Mutational analysis of a minibinder against a copper amine oxidase-like protein

The starting design was a helical minibinder of 83 residues that could not be placed reliably on its target, a copper amine oxidase-like protein from Eubacteriales. All structures and changes in binding described here were predicted computationally, and none was confirmed by measurement.

Target sequence, possibly a single domain of the protein: MKRFLSAAAAAALALSLNTAALAAGGYAGSITINGTALDTSGLPAASAPYTAVPLRSVAESDYGYAAWYPEEGRSFFSLDGNSIYVDCATGAIELNGEAQTGMTASFTQGVTFVPVELLNHLEGYTATVQDSRIAIVTPNGEALTKLARQIIAKIELGASNKPAESELKEYYGLDTARFDEVAAFFPMMISADTIVIGKVKSGEMDAVKKELEAVRARTQQSFEQYLPEPLERAKNGRVVTSGDYVMLIISGDNDTAIQMFRDGVKG

Starting binder sequence: NEGIKKLIAFLELLIESPVLDEEIKEEAQEVLEKLKELLEKGSSPEEKRKQIIAAVEVYYAPYEKGYAGEIWEFDKKARRNLR

Structure prediction before any mutation:
Amino acid sequence: MKRFLSAAAAAALALSLNTAALAAGGYAGSITINGTALDTSGLPAASAPYTAVPLRSVAESDYGYAAWYPEEGRSFFSLDGNSIYVDCATGAIELNGEAQTGMTASFTQGVTFVPVELLNHLEGYTATVQDSRIAIVTPNGEALTKLARQIIAKIELGASNKPAESELKEYYGLDTARFDEVAAFFPMMISADTIVIGKVKSGEMDAVKKELEAVRARTQQSFEQYLPEPLERAKNGRVVTSGDYVMLIISGDNDTAIQMFRDGVKG
Amino acid sequence: NEGIKKLIAFLELLIESPVLDEEIKEEAQEVLEKLKELLEKGSSPEEKRKQIIAAVEVYYAPYEKGYAGEIWEFDKKARRNLR
Repeated sequence: MKRFLSAAAAAALALSLNTAALAAGGYAGSITINGTALDTSGLPAASAPYTAVPLRSVAESDYGYAAWYPEEGRSFFSLDGNSIYVDCATGAIELNGEAQTGMTASFTQGVTFVPVELLNHLEGYTATVQDSRIAIVTPNGEALTKLARQIIAKIELGASNKPAESELKEYYGLDTARFDEVAAFFPMMISADTIVIGKVKSGEMDAVKKELEAVRARTQQSFEQYLPEPLERAKNGRVVTSGDYVMLIISGDNDTAIQMFRDGVKG
Repeated sequence: NEGIKKLIAFLELLIESPVLDEEIKEEAQEVLEKLKELLEKGSSPEEKRKQIIAAVEVYYAPYEKGYAGEIWEFDKKARRNLR
């Protein structure tokens, strides 16, 4: 239901951002990400104002990553499990391995601008333009994703990534069909640290608990005795519930994670 | 041996990276060959552990060089290749 999250909060923050952006004399629009103003004050004018976004700034403000590869003549951007390559000579865009025909990036003073519409091709993203305002809604604005990130930071969960929803079943063994909302963070293949928080659809809790226990068990099976720390963490992983909410946690501090989960979902 | 197969799949992708230093790729190739040998011939637990540690060090080398986003892409693709 991410389409229903955005209108009132985005409008209020866009008004604040417009005041700050007008001081810069460069980039002429306002951008919000999950209702929070993006700082554009140091950015140059885009060749297509109001319909182009500074992709590095968007990525870095939303738990993403950007890199420039001058020897290959291209840039890389990671946004919530979406991978974007931009050819610096042509502006050609590749999203998740697919060429994006009909759209090109543009470059001004070292800043990569992309059409706002590219963001609507990213899984989990919605970008709307109204007047001079761009409102971007991402999965990182969802309540359970915010809670999971707070827990991750507090317990210092090992390096983990948030896969795209479409990848969860096929590559991570997590079927999202039984959830109303889910946040899932999976580790590098050499780590076991995992957090999944979900709001479970009515009548589905028993099946979801079984599914999450299977994820824990498969994680345990992935580590032979020669990687004892990940193995021990996987063995001690927990599946817990609070009302309609469930969490799988594999970490070095499950007790803190469980307390924060229960407090955060008001179970 | 599932952990070793995962490391092999990852190292095969790392070696083919267009962005990583040749020094990293050469180290990865050496470790990859040793891991494949261990799978074929078996090894003592101590030798197996030694080579897994070496592979983990190579696994994180791109991260230390500022290619953290790419290490996650290699990890995702390696999972696909193991299917």

Step 1 introduced Y67I in helix 4 of the binder, and the variant, modelled with the target, appeared to bind more weakly than the starting design. An aromatic ring gave way to a smaller, branched side chain. Neither design had a dependable position on the target, so no contact could explain the decline.

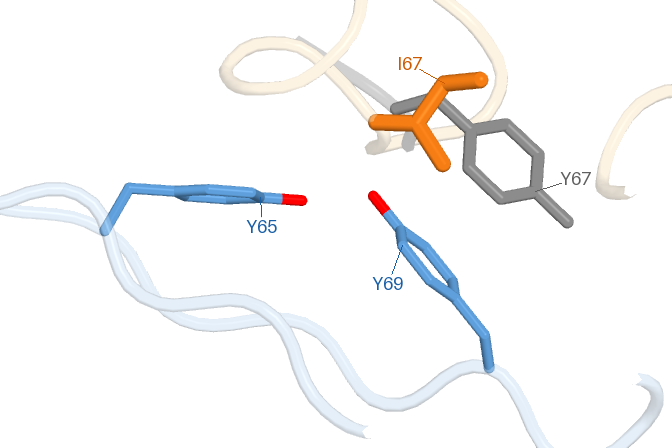
Binder mutation Y67I, with the old side chain in gray, the new one in orange, and target residues Y65 and Y69 in blue. Here and below, any dashes link polar atoms that lie close in one sampled model; some don't hold up in repeat predictions, and the text doesn't count them.

Step 2 combined K48M/Y67T/E73D/R79K, and the complex was predicted to be less tight than that of the starting design. The set removed a charge from helix 3 and, in helix 4, removed a ring and shortened two charged side chains. The binding mode remained unresolved, and no single mutation could be blamed.

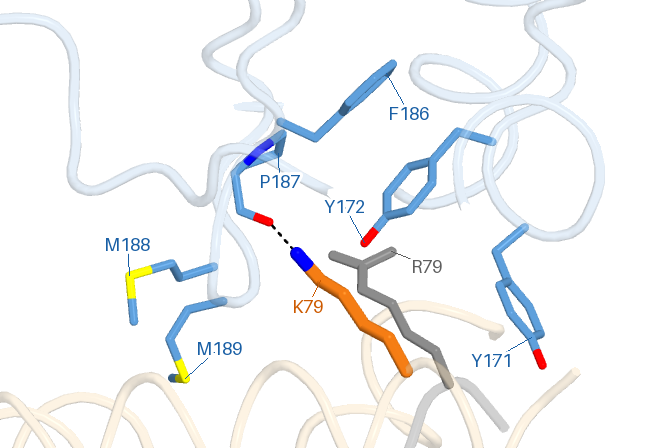
Binder mutation R79K with target residues Y171, Y172 and F186 to M189.

In step 3, D75I left the design a weaker binder in the prediction. It replaced a small acidic residue in helix 4 with a hydrophobic one whose side chain cannot form hydrogen bonds. That ability may have mattered, but the placement was too uncertain to identify a partner.

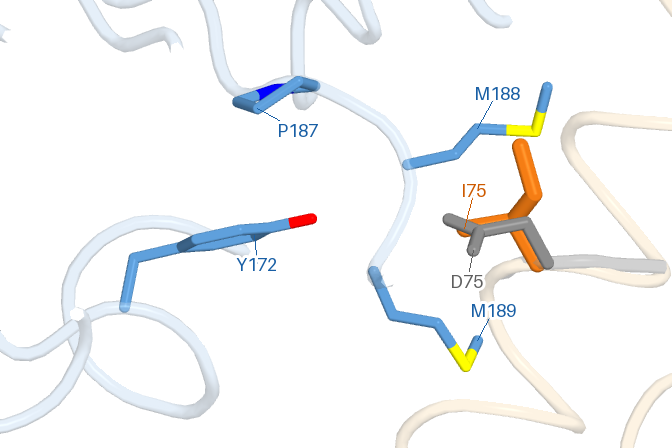
Binder mutation D75I with target residues Y172, P187, M188 and M189.

Step 4 tested E73D alone, and the modelled variant seemed to bind about as well as the starting design. This helix 4 mutation kept the negative charge on a shorter side chain. It did not settle the binder on the target and was not retained.

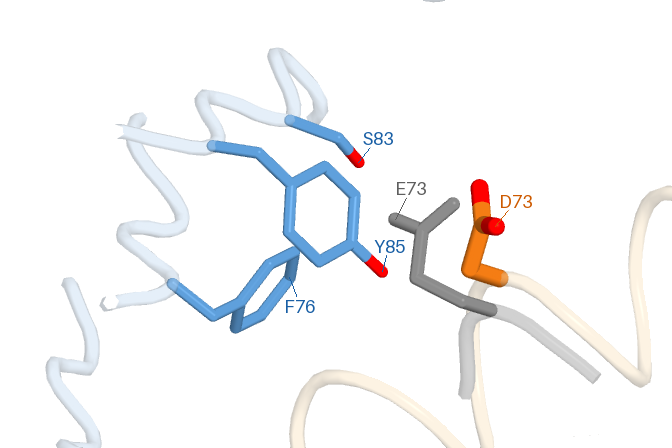
Binder mutation E73D with target residues F76, S83 and Y85.

Step 5 introduced N1M/P18F/I52Q/A78G, and the computed complex was less tight than that of the starting design. The first two mutations lay in loops, I52Q made a helix 3 position polar, and A78G put a flexible glycine into helix 4. The fold may have suffered, but there was no trustworthy interface from which to judge.

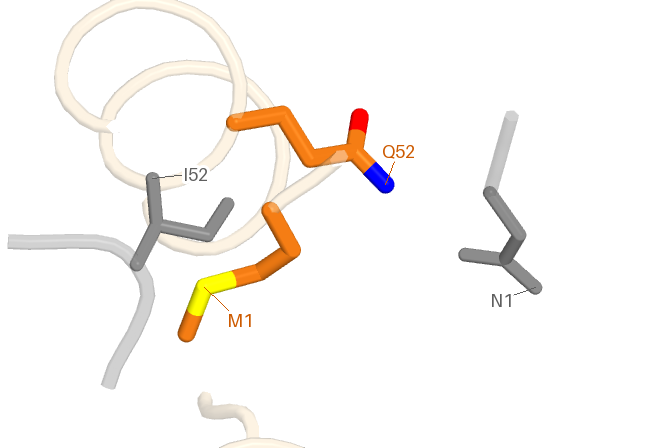
Binder mutations I52Q and N1M, with the old binder superimposed on the new pose and no target residue near enough to be drawn.

In step 6, G66A/Y67N/E73S/R80S left the design with weaker predicted binding. Besides altering a loop glycine, the set replaced three large helix 4 side chains with small polar ones. This may have removed useful surface, although contacts again could not be assigned. The starting design remained the best design so far.

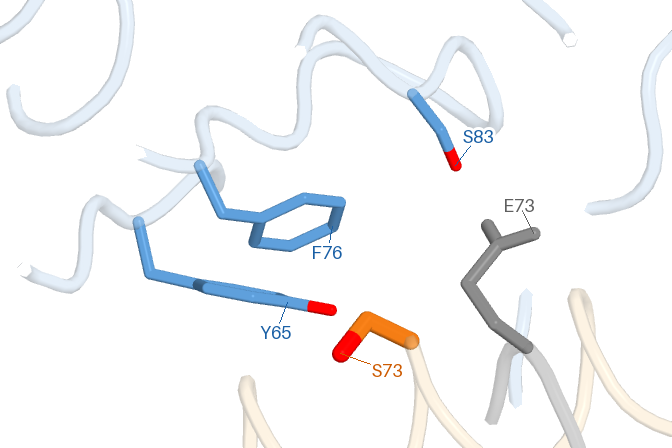
Binder mutation E73S with target residues Y65, F76 and S83.

Step 7 introduced F74R in helix 4, and the modelled variant appeared to be a stronger binder. The design now took up a definable position on the target, yet R74 made no persistent contact there, so direct interactions did not explain the gain. Replacing a hydrophobic ring with a charged group may have discouraged competing orientations. F74R was carried forward.

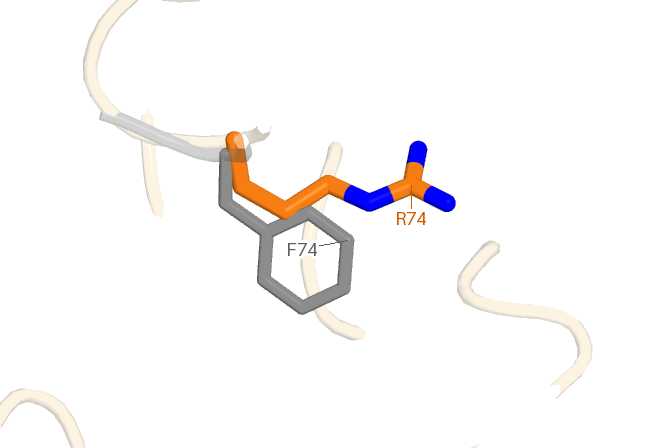
Binder mutation F74R, with no target residue close enough to be shown.

Step 8 added D21P/Y60E/Y63V/R80Y, and the complex was predicted to be tighter than that of the best design so far. In helix 4, binder R80 had formed a salt bridge with target E167 and rested against Y171. Y80 instead hydrogen-bonded to E167 and lay against both residues, its hydroxyl and ring suiting a patch that is both acidic and aromatic. In helix 3, E60 kept the contact of Y60 with target I190 but lost M188, which V63 also no longer reached. Loop position 21 had no lasting contact before or after.

Elsewhere, binder F10 met target M189 and binder E70 gained a backbone hydrogen bond with target Y69. Binder Y59 and I71 left target M188, and binder W72 left target S160. The gain could not be assigned to any one mutation, and all four were kept.

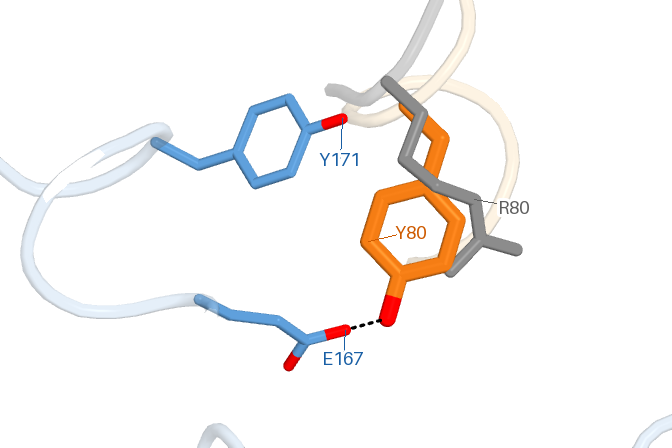
Binder mutation R80Y with target residues E167 and Y171.

In step 9, K48T left the design an about equally good binder by computation. K48, in helix 3, had only grazed target Q225, and threonine made no stable contact. That marginal interaction apparently contributed little, and the mutation was not adopted.

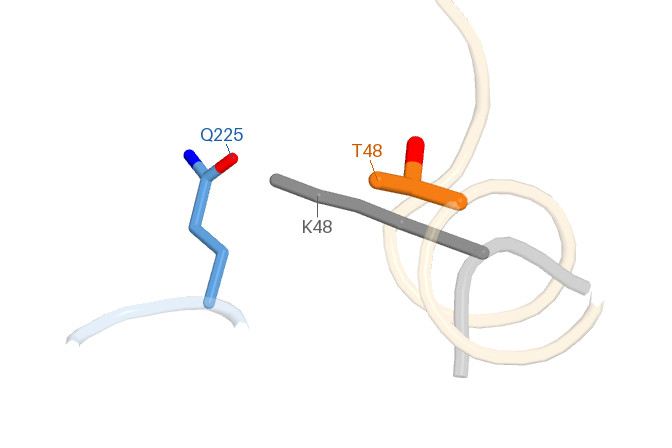
Binder mutation K48T with target residue Q225.

Step 10 tested D75Y, and the modelled variant seemed a far weaker binder. Binder D75 had nestled against target M188 and M189 and hydrogen-bonded to the M189 backbone, whereas with tyrosine the binder lost its defined placement. A short carboxylate is well suited to accepting a bond from a backbone amide, and the bulky ring probably could neither fit nor replace it. The earlier decline with isoleucine was consistent with a need for this bond. D75 was kept.

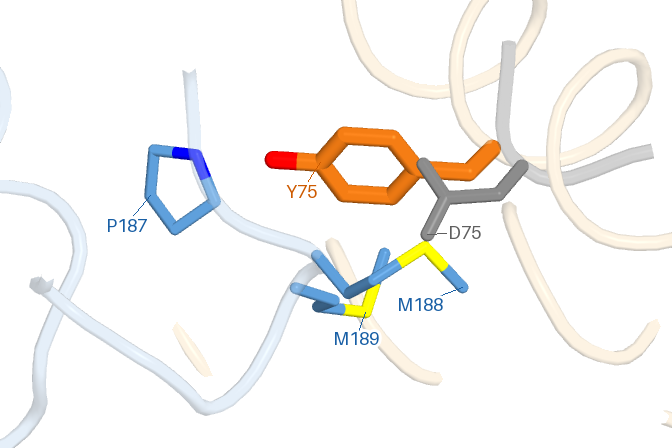
Binder mutation D75Y with target residues P187, M188 and M189.

Step 11 combined K6Q/F10Y/W72E/K76L, and the predicted complex was far less tight than that of the best design so far. In helix 1, binder K6 and F10 had both leaned on target M189. In helix 4, binder W72 had touched target A159 and M188, and binder K76 had hydrogen-bonded to the backbone of target G81, which a leucine side chain cannot do. The variant could not be positioned reliably and was discarded, leaving the share of each mutation unknown.

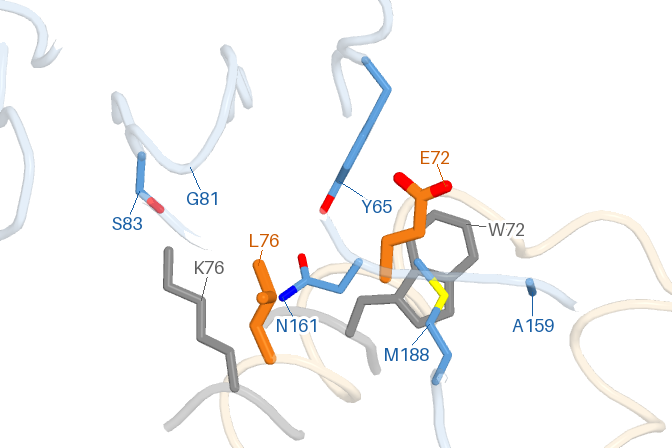
Binder mutations W72E and K76L with target residues including G81, A159, N161 and M188.

In step 12, W72R made the design a stronger predicted binder and was carried forward. Like tryptophan, arginine lay against target M188, but it contacted N161 in place of A159. Its long aliphatic stem and polar tip may better match a site where a methionine adjoins a polar loop. The wider interface also shifted: binder Y59 regained target M188 and binder R79 met target M189. Meanwhile, binder F10 and A68 parted from target M189 and Y65, respectively, and binder E70 lost its backbone bond with target Y69.

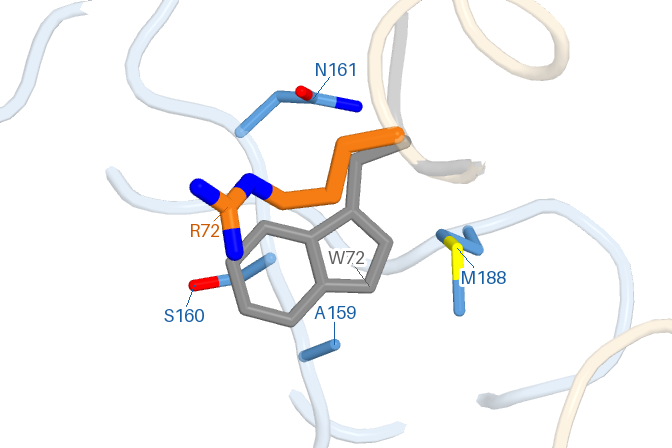
Binder mutation W72R with target residues A159, S160, N161 and M188, the old binder superimposed on the new pose.

Step 13 introduced K6R in helix 1, and the variant, modelled in the complex, appeared to bind more strongly. Arginine preserved the contact of lysine with target M189 and added a hydrogen bond to target S222, while binder R72 picked up target S160. The longer reach of arginine plausibly let it engage the serine without leaving the methionine. This variant became the best design so far.

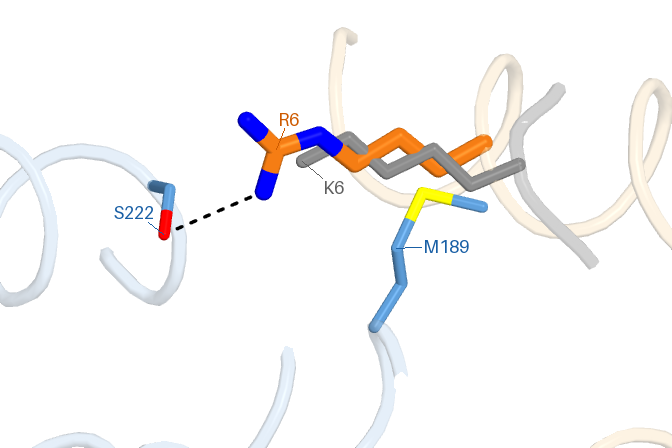
Binder mutation K6R with target residues M189 and S222.

Step 14 combined R6F/Y59F/D75S/Y80M, and the complex was computed to be far less tight than that of the best design so far. The set removed the groups through which binder R6, D75 and Y80 had hydrogen-bonded to target S222, the M189 backbone and E167, respectively. It also took the hydroxyl from binder Y59, which had rested on target M188 and I190. No reliable binding mode remained, perhaps because several polar anchors went at once, and the set was dropped.

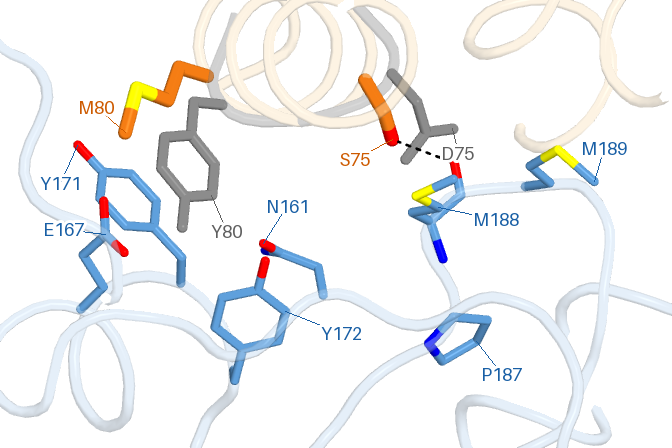
Binder mutations Y80M and D75S with target residues including E167, Y171, Y172, M188 and M189.

In step 15, R74K left the design a far weaker binder in the prediction. Binder R74 had only brushed target Y69, whereas lysine hydrogen-bonded to it, and binder R72 lost its contact with target S160. These small differences did not account for so large a decline. Since arginine had outperformed both phenylalanine and lysine, positive charge alone seemed insufficient here, and R74 was retained.

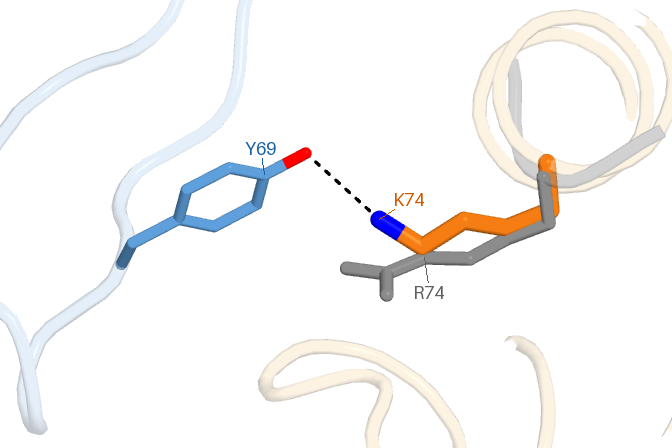
Binder mutation R74K with target residue Y69.

Step 16 tested E70Q in helix 4, and the modelled variant seemed a weaker binder. Binder E70 had hydrogen-bonded to target Y65 and Y69. Glutamine instead lay against Y69, made a backbone hydrogen bond with it and bonded to target Y85. Binder V19 reached target E72 and binder K48 bonded to the backbone of target Q225, but binder P18, R72 and E73 lost target Y69, S160 and Y65, respectively. A carboxylate accepts hydrogen bonds from tyrosine hydroxyls well, and the new contacts apparently did not make up for its removal. The mutation was not kept.

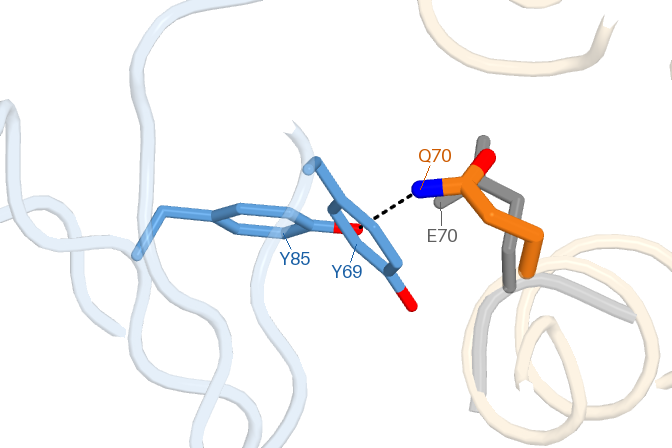
Binder mutation E70Q with target residues Y69 and Y85, the old binder superimposed on the new pose.

The best design overall came from step 13 and carried K6R/D21P/Y60E/Y63V/W72R/F74R/R80Y. It was predicted to bind far better than the starting design, through a confidently modelled interface.

Final binder sequence: NEGIKRLIAFLELLIESPVLPEEIKEEAQEVLEKLKELLEKGSSPEEKRKQIIAAVEVYEAPVEKGYAGEIRERDKKARYNLR

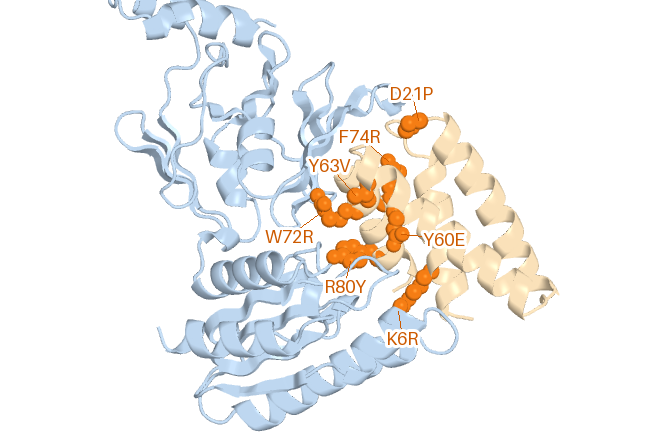
The whole final complex, with the target in pale blue, the binder in pale orange and the side chains that differ from the start as orange spheres.

Taken together, the predictions favored a binder that covered the hydrophobic target loop from M188 to I190 and surrounded it with hydrogen bonds, mostly from helix 4. At the center, they favored a short carboxylate, binder D75, bonded to the backbone of target M189. Binder Y59, I71, R79 and L82 lay against the two target methionines, with R79 also bonding to the backbone of target P187. Aliphatic binder residues L7, I52 and V56 covered the patch formed by target I190, Y226 and L227. None of these supporting positions was tested alone.

Around this center, single mutations favored arginine at binder position 6, spanning target M189 and S222, and at 72, beside target S160 and N161. Arginine was also preferred at 74, for reasons the contacts left unclear, and glutamate at 70, facing target Y65 and Y69. Binder E73 engaged target Y65, F76 and S78, and tolerated aspartate in the starting design. Binder K76 formed a salt bridge with target E167, while binder Y80 bonded to the same residue and met target Y171 and Y172, although both positions were varied only in combinations. The predictions argued against hydrophobic or bulky residues at 75, against removing several polar anchors together, and against the seemingly conservative mutations R74K and E70Q.